Mutating a minibinder against a family 2 glycosyl transferase

The site on this family 2 glycosyl transferase from Fulvimarina manganoxydans is mostly helical, and it mixes small nonpolar side chains, serines and a tyrosine with several charged residues. The chemical problem is to cover the nonpolar surface closely without burying polar groups that have no partner. Every structure and outcome here comes from a predictive model, and none from a binding experiment.

Target: MLSVFMDSDRDDRQLAVSLSPLVSAAVEGVVREVVLVDRGVGAAVREVADYCGCAIVTPGDLEHAFKTARSDWLFFMEPGSRPEIGWTRTVADHIEAVRQGRASPEAARLKPAPADRPGFLRRFRDRPSPIAQGLLLKKPQAVGLAKQRGAQPLADLAKGLATRRLQAEMRAKFAPGP

Starting binder, 70 residues: PSKDEIAKMLLEAAIDDAALTEEEYEEAMNAAKEVKTQDEAIEVLEKYAELLKLKDPKRYARFKKGLKAR

Structure prediction before any mutation:
Amino acid sequence: MLSVFMDSDRDDRQLAVSLSPLVSAAVEGVVREVVLVDRGVGAAVREVADYCGCAIVTPGDLEHAFKTARSDWLFFMEPGSRPEIGWTRTVADHIEAVRQGRASPEAARLKPAPADRPGFLRRFRDRPSPIAQGLLLKKPQAVGLAKQRGAQPLADLAKGLATRRLQAEMRAKFAPGP
Amino acid sequence: PSKDEIAKMLLEAAIDDAALTEEEYEEAMNAAKEVKTQDEAIEVLEKYAELLKLKDPKRYARFKKGLKAR
């Protein structure tokens, strides 16, 4: 159902945090692949990617990577962010509703998790990342963004894009741990 | 990181994701801190599979290369 894309740098621990729910979603058959866009990955990130079976692509190949994605639906997310348990049902139901003409095919985001609103670190960021709560979109739309905007980060490809909100929570990459 | 360290990182992430009570979190994370190998990580995932809401903890912990190859 989904091809997941993440802009990855050298931080292998943030990547592993995000991969935990994605591996679970792959076991469920919802996530078909995880593709890392190389924004300065190092040996540590390559080892994590190899362990989990992630592909790595260069930013210059992004249009091709979107076109050849194994799923018709793409999910952009940031390393260190993580969807709540059960998010796969919400996404799968939305995809099916779109297929049946019961929902608009426009891009969608998850909603902020309550734990992402700590009162001391950041109550109001002026410009949170456009993909802080993920971004679900169809392959043709993603290909079009890559054609127009080139090798830019995924968040920049998503800038200004109209979206709807799905009823699953997403913890942003700066959420505090226990 | 070695495969053993990666397995431990994924186990710790699963514990963080599970919305556990404070007591449940401490119990699971204390067990995770003692993990040194992939096999030990699998044992902890299996022991706590229902608490962590894992459908197939062995497959989760041994997730094979080839997300693209499936």

At the outset, binder helix 1 runs along target R13, A16, S20 and Y51, while binder helices 4 and 5 cover the surface around target V23, V27 and C52. Each mutant is made from the incumbent, the best design so far, and compared with it. Mutated positions are always the binder's.

1. A to E at position 13, with Q to M at position 38, is predicted to impair binding severely. Binder A13, in helix 1, grazes target A16, V17 and S20, and Q38, in helix 3, hydrogen-bonds to target Y51. The mutant cannot be placed reliably. Glutamate may crowd a charge into a small space, and methionine gives up the hydrogen-bonding amide; either could be responsible.

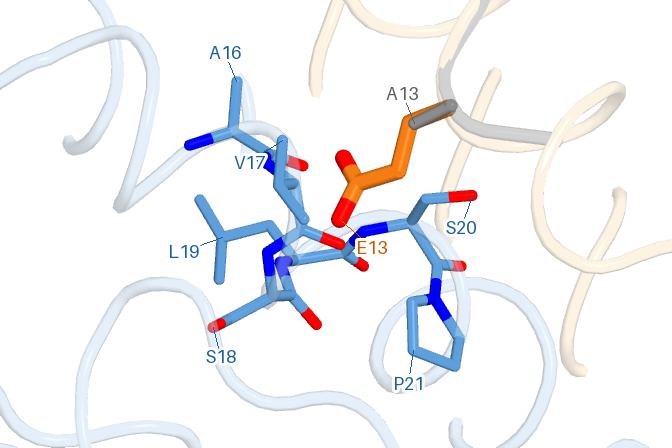
A to E at position 13, overlaid on the earlier pose, with the old side chain gray, the new one orange and target residues A16 through P21 blue. Each close-up shows one of several predicted models, with close polar atoms joined by dashes; the discussion ignores those that don't recur across predictions.

2. L to I at position 10 is disfavored by the calculation. The helix 1 leucine rests against target L19, S20 and Y51, whereas the mutant has no dependable bound position. The two side chains are alike in size and hydrophobicity, so the likely difficulty is isoleucine's branch next to the backbone.

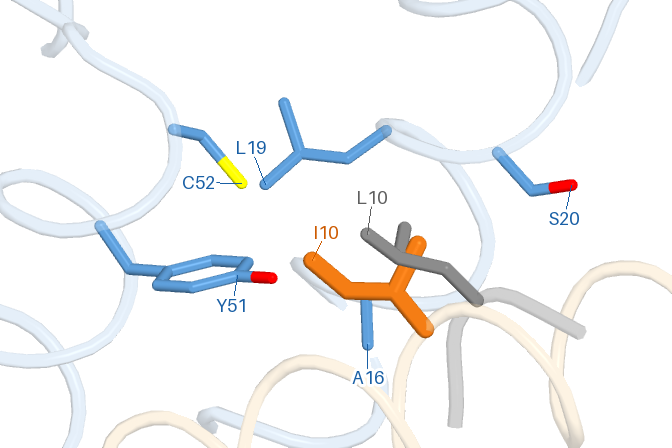
L to I at position 10, among target A16, L19, S20, Y51 and C52.

3. With D to L at position 16, the mutant is expected to be a much weaker binder. The aspartate, in helix 1, only brushes target R82 and R171, yet its replacement leaves the docking uncertain. A carboxylate can attract arginines without close contact, and leucine may forfeit that attraction.

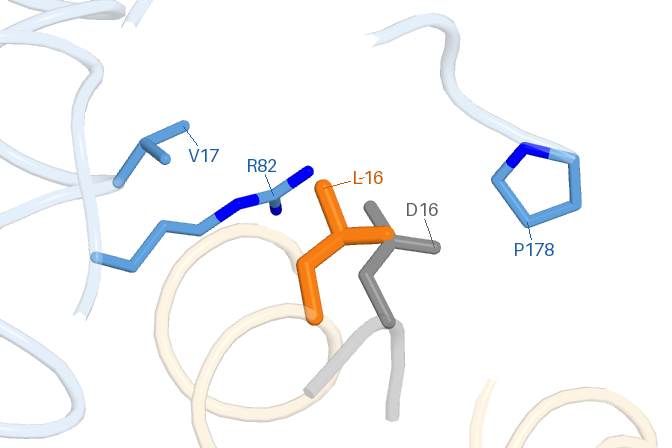
D to L at position 16, overlaid on the earlier pose, with target V17, R82 and P178.

4. E to A at position 12 is strongly disfavored by the calculation. Binder E12 forms a salt bridge from helix 1 to target R13, and the alanine mutant finds no convincing placement. Since alanine suits a helix well, the missing charge pair is the simplest explanation.

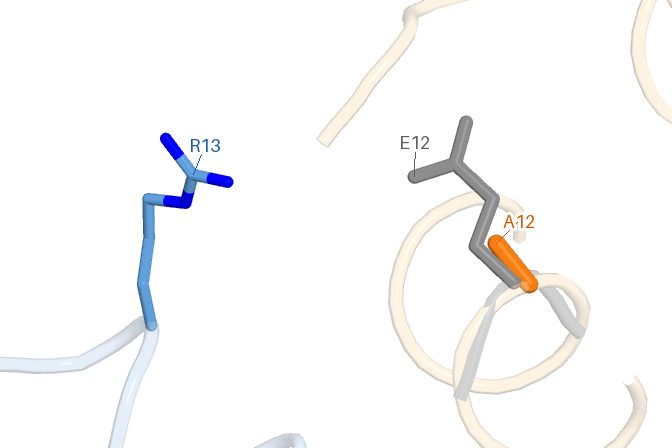
E to A at position 12, beside target R13.

5. D to S at position 16, with L to Q at position 52, is predicted to impair binding. The complex is again poorly defined. Serine is polar but, like leucine, offers no negative charge to target R82 and R171. Binder L52, in helix 3, has no lasting target contact, though replacing it could disturb the fold, so the cause remains ambiguous.

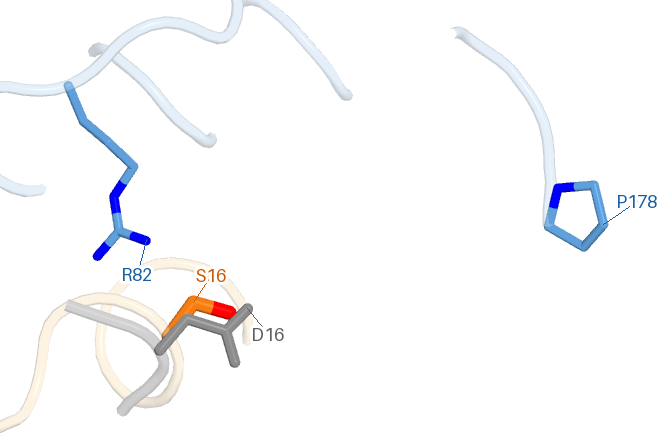
D to S at position 16, with target R82 and P178.

6. S to Y at position 2 is expected to give a far weaker binder. The serine, in the opening loop, lightly touches target E47; with tyrosine, no trustworthy arrangement emerges. The ring may be too bulky, or serine may help cap helix 1, but the contacts do not explain so large an effect.

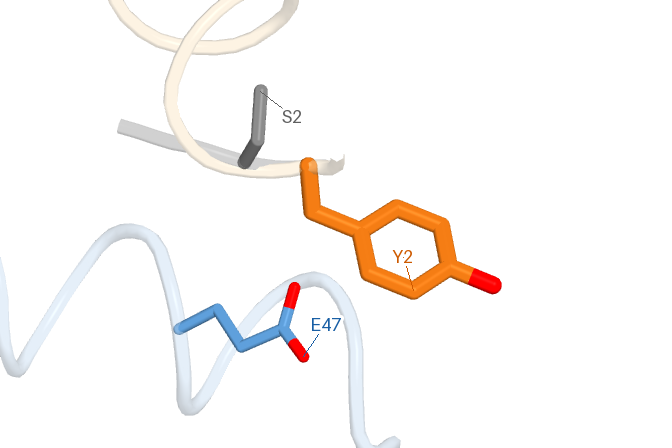
S to Y at position 2, overlaid on the earlier pose, near target E47.

7. D to N at position 17, with A to G at position 69, is predicted to improve binding, and this mutant becomes the incumbent. In helix 1, D17 forms a salt bridge with target R82; N17 instead lies against R82 and makes a backbone hydrogen bond with target R171. In the terminal loop, G69 grazes target R70, where alanine has no steady partner. Binder K65 also gains a backbone-to-backbone hydrogen bond with target Y51. Glycine may let the tail settle differently, but neither mutation can be credited alone.

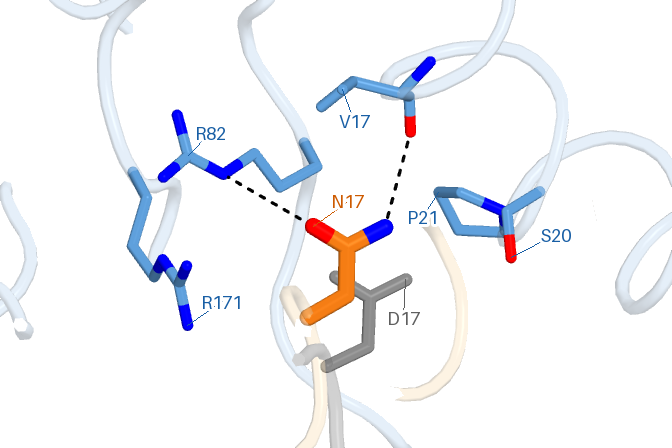
D to N at position 17, with target V17, S20, P21, R82 and R171.

8. The calculation favors K to E at position 3 with F to P at position 63, and both are carried forward. Either residue at position 3, in helix 1, leans on target Y51. In helix 5, the incumbent's F63 contacts target V23, A26 and V27, while P63 contacts V23, Y51 and C52. Binder K64 trades packing against target Y51 for a salt bridge with D50, and binder M9 reaches target D12. Binder K65 loses its bond to Y51, and binder Y60 leaves target S24. Proline may reshape the local backbone usefully, although its effect is not separated from the charge reversal.

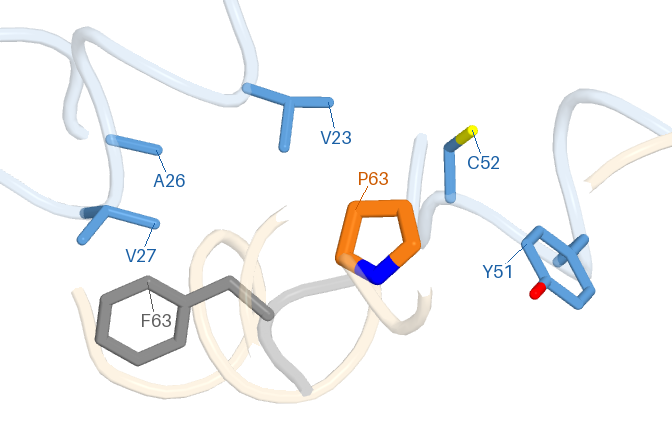
F to P at position 63, with target V23, A26, V27, Y51 and C52.

9. P to Q at position 1 leaves predicted binding about the same, so proline stays. It lies against target A44 and E47, whereas glutamine holds no persistent contact. This packing at the tip of the chain apparently contributes little.

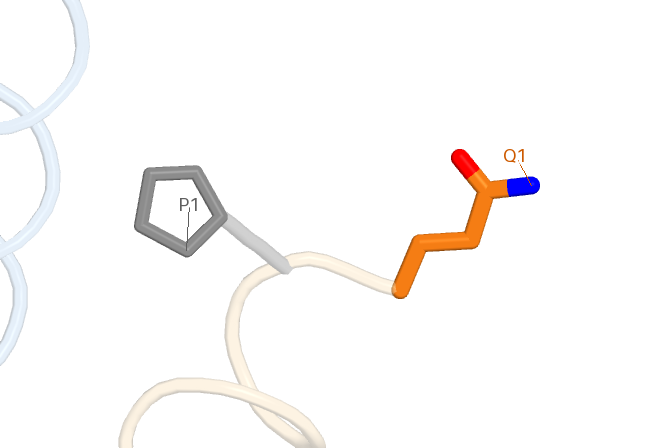
P to Q at position 1, with the old binder overlaid on the new pose and no target residue near enough to draw.

10. L to F at position 20, with E to D at position 22, is essentially neutral in the calculation and is not kept. Position 20 is in a loop and position 22 in helix 2. Neither engages the target steadily before or after, which probably explains the tolerance.

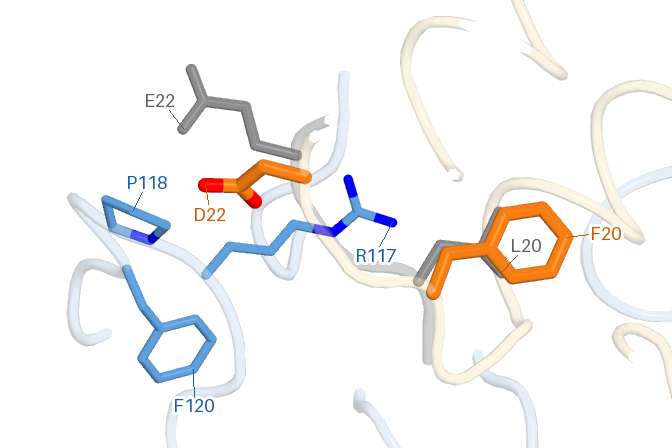
L to F at position 20 and E to D at position 22, with target R117, P118 and F120.

11. With G to A at position 66, the mutant is expected to be a stronger binder and becomes the incumbent. The helix 5 glycine has no stable contact, but alanine nestles against target A26 and V27. Binder K64 loses a backbone-to-backbone bond with target Y51 while gaining a hydrogen bond to the backbone of D50 and contact with C52, and binder L67 reaches target E33. The added methyl plausibly fills a nonpolar gap and steadies the helix.

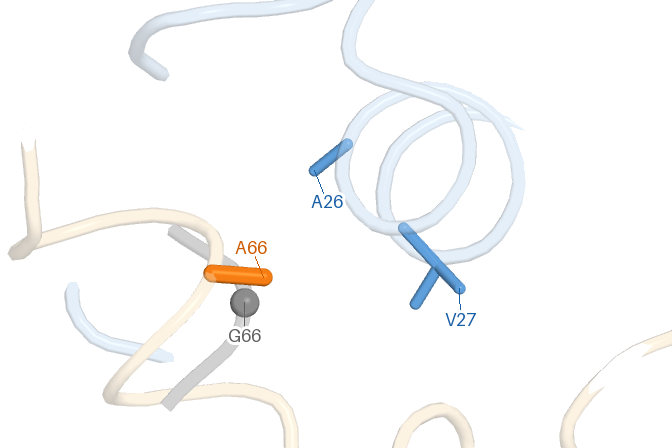
G to A at position 66, beside target A26 and V27.

12. A to G at position 14, with L to I at position 67, is predicted to impair binding greatly. Binder A14 just touches target S20. Binder L67 sits against target A26, E33, V34 and C52 and makes a backbone hydrogen bond with target R70. The mutant's placement is unreliable. Glycine may loosen helix 1, isoleucine may fit poorly from helix 5, or both.

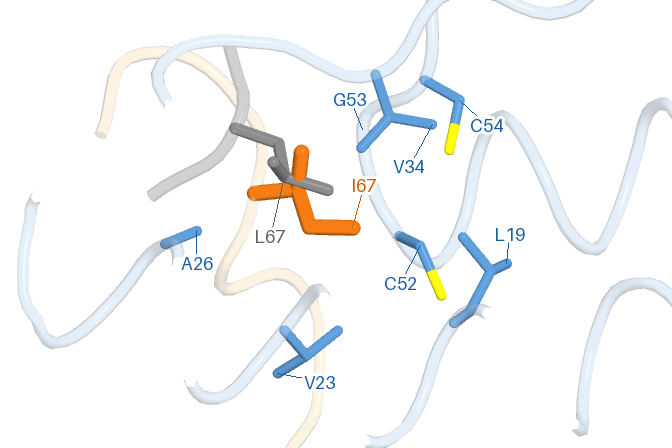
L to I at position 67, among target residues including A26, V34, C52 and G53.

13. A to L at position 13, with Y to R at position 60, is heavily disfavored by the calculation. Binder Y60, in helix 4, hydrogen-bonds to target S20 and covers S20 and V23, while binder A13 skims target A16, V17 and S20. No credible complex results. As in mutant 1, a larger residue at position 13 may lack room, but the accompanying mutation could equally explain the loss.

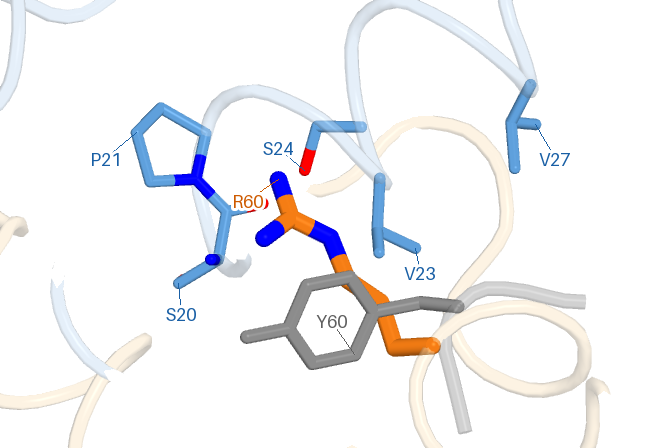
Y to R at position 60, overlaid on the earlier pose, with target S20, P21, V23, S24 and V27.

14. Y to M at position 60, with A to R at position 66, is expected to make a much weaker binder. M60 contacts target V23 and S24 but lacks tyrosine's hydrogen bond to S20, and R66 only glances off target A26 and V27. Binder L10 gains contact with target L19 and S20, including a backbone hydrogen bond, but binder K64 loses target C52 and binder L67 loses target A26 and E33. Both the missing hydroxyl and a bulky charge at a nonpolar patch are plausible causes.

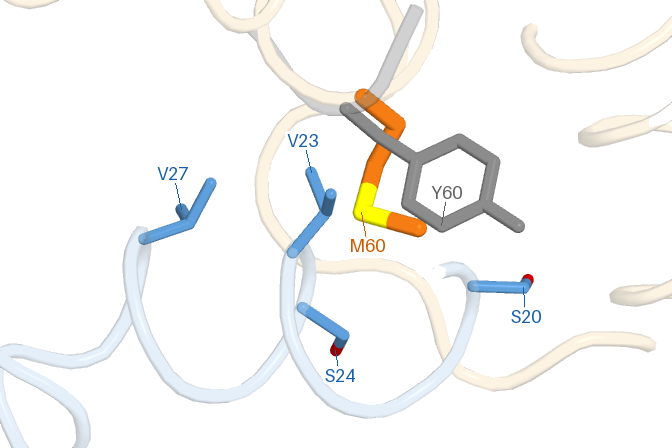
Y to M at position 60, with target S20, V23, S24 and V27.

15. A to Y at position 14 is predicted to impair binding sharply. Tyrosine presses against target S20, which alanine scarcely reaches. Binder L10 gains target A16 and C52, and binder Y60 gains target S24 but loses its hydrogen bond to S20. Binder M9 and K53 also part from target D12 and I85, respectively. The ring seems to shift the interface, adding packing at the expense of more useful interactions.

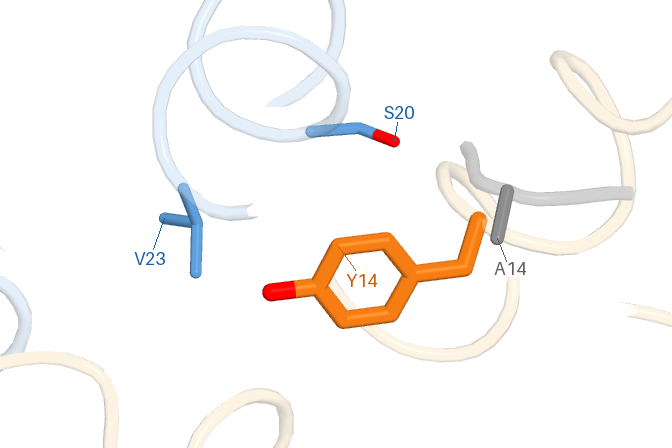
A to Y at position 14, beside target S20 and V23.

16. K to R at position 68 makes no appreciable difference to predicted binding, and lysine is retained. From helix 5, lysine rests on target G53, while arginine makes only faint contact with target G53 and R70. Either long, positive side chain appears acceptable.

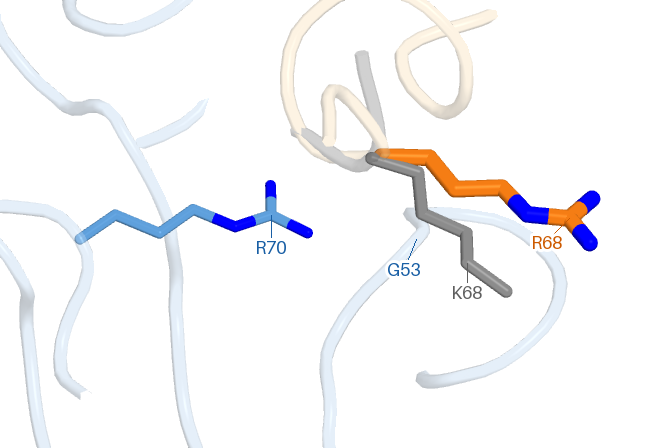
K to R at position 68, with target G53 and R70.

The best design overall is mutant 11, which has a confidently modelled interface and is expected to be a far stronger binder than the start. It carries K to E at position 3, D to N at position 17, F to P at position 63, G to A at position 66 and A to G at position 69.

Final binder: PSEDEIAKMLLEAAIDNAALTEEEYEEAMNAAKEVKTQDEAIEVLEKYAELLKLKDPKRYARPKKALKGR

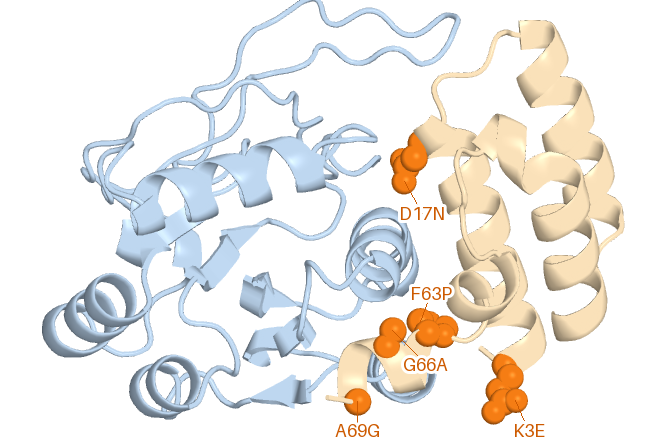
The whole final complex, with the target pale blue, the binder pale orange and side chains that differ from the start as orange spheres.

The predictions favor closely fitted nonpolar side chains against this target: binder L10 on target Y51, a small alanine at position 66 on target A26 and V27, and binder P63 and L67 around target V23, V34 and C52. Single mutations support the choices at positions 10 and 66, while those at 63 and 67 rest on paired changes. Binder I6 and M9 add packing but are untested.

Among polar residues, the predictions favor glutamate at position 12 opposite target R13 and aspartate at position 16 near target R82 and R171, although a neutral amide serves at position 17. Less directly, they support the hydrogen bonds from binder Y60 to target S20 and from binder Q38 to target Y51. They argue against isoleucine at position 10 and tyrosine at position 2 or 14 and, on paired evidence only, against larger residues at position 13, glycine at 14, arginine at 66 and isoleucine at 67.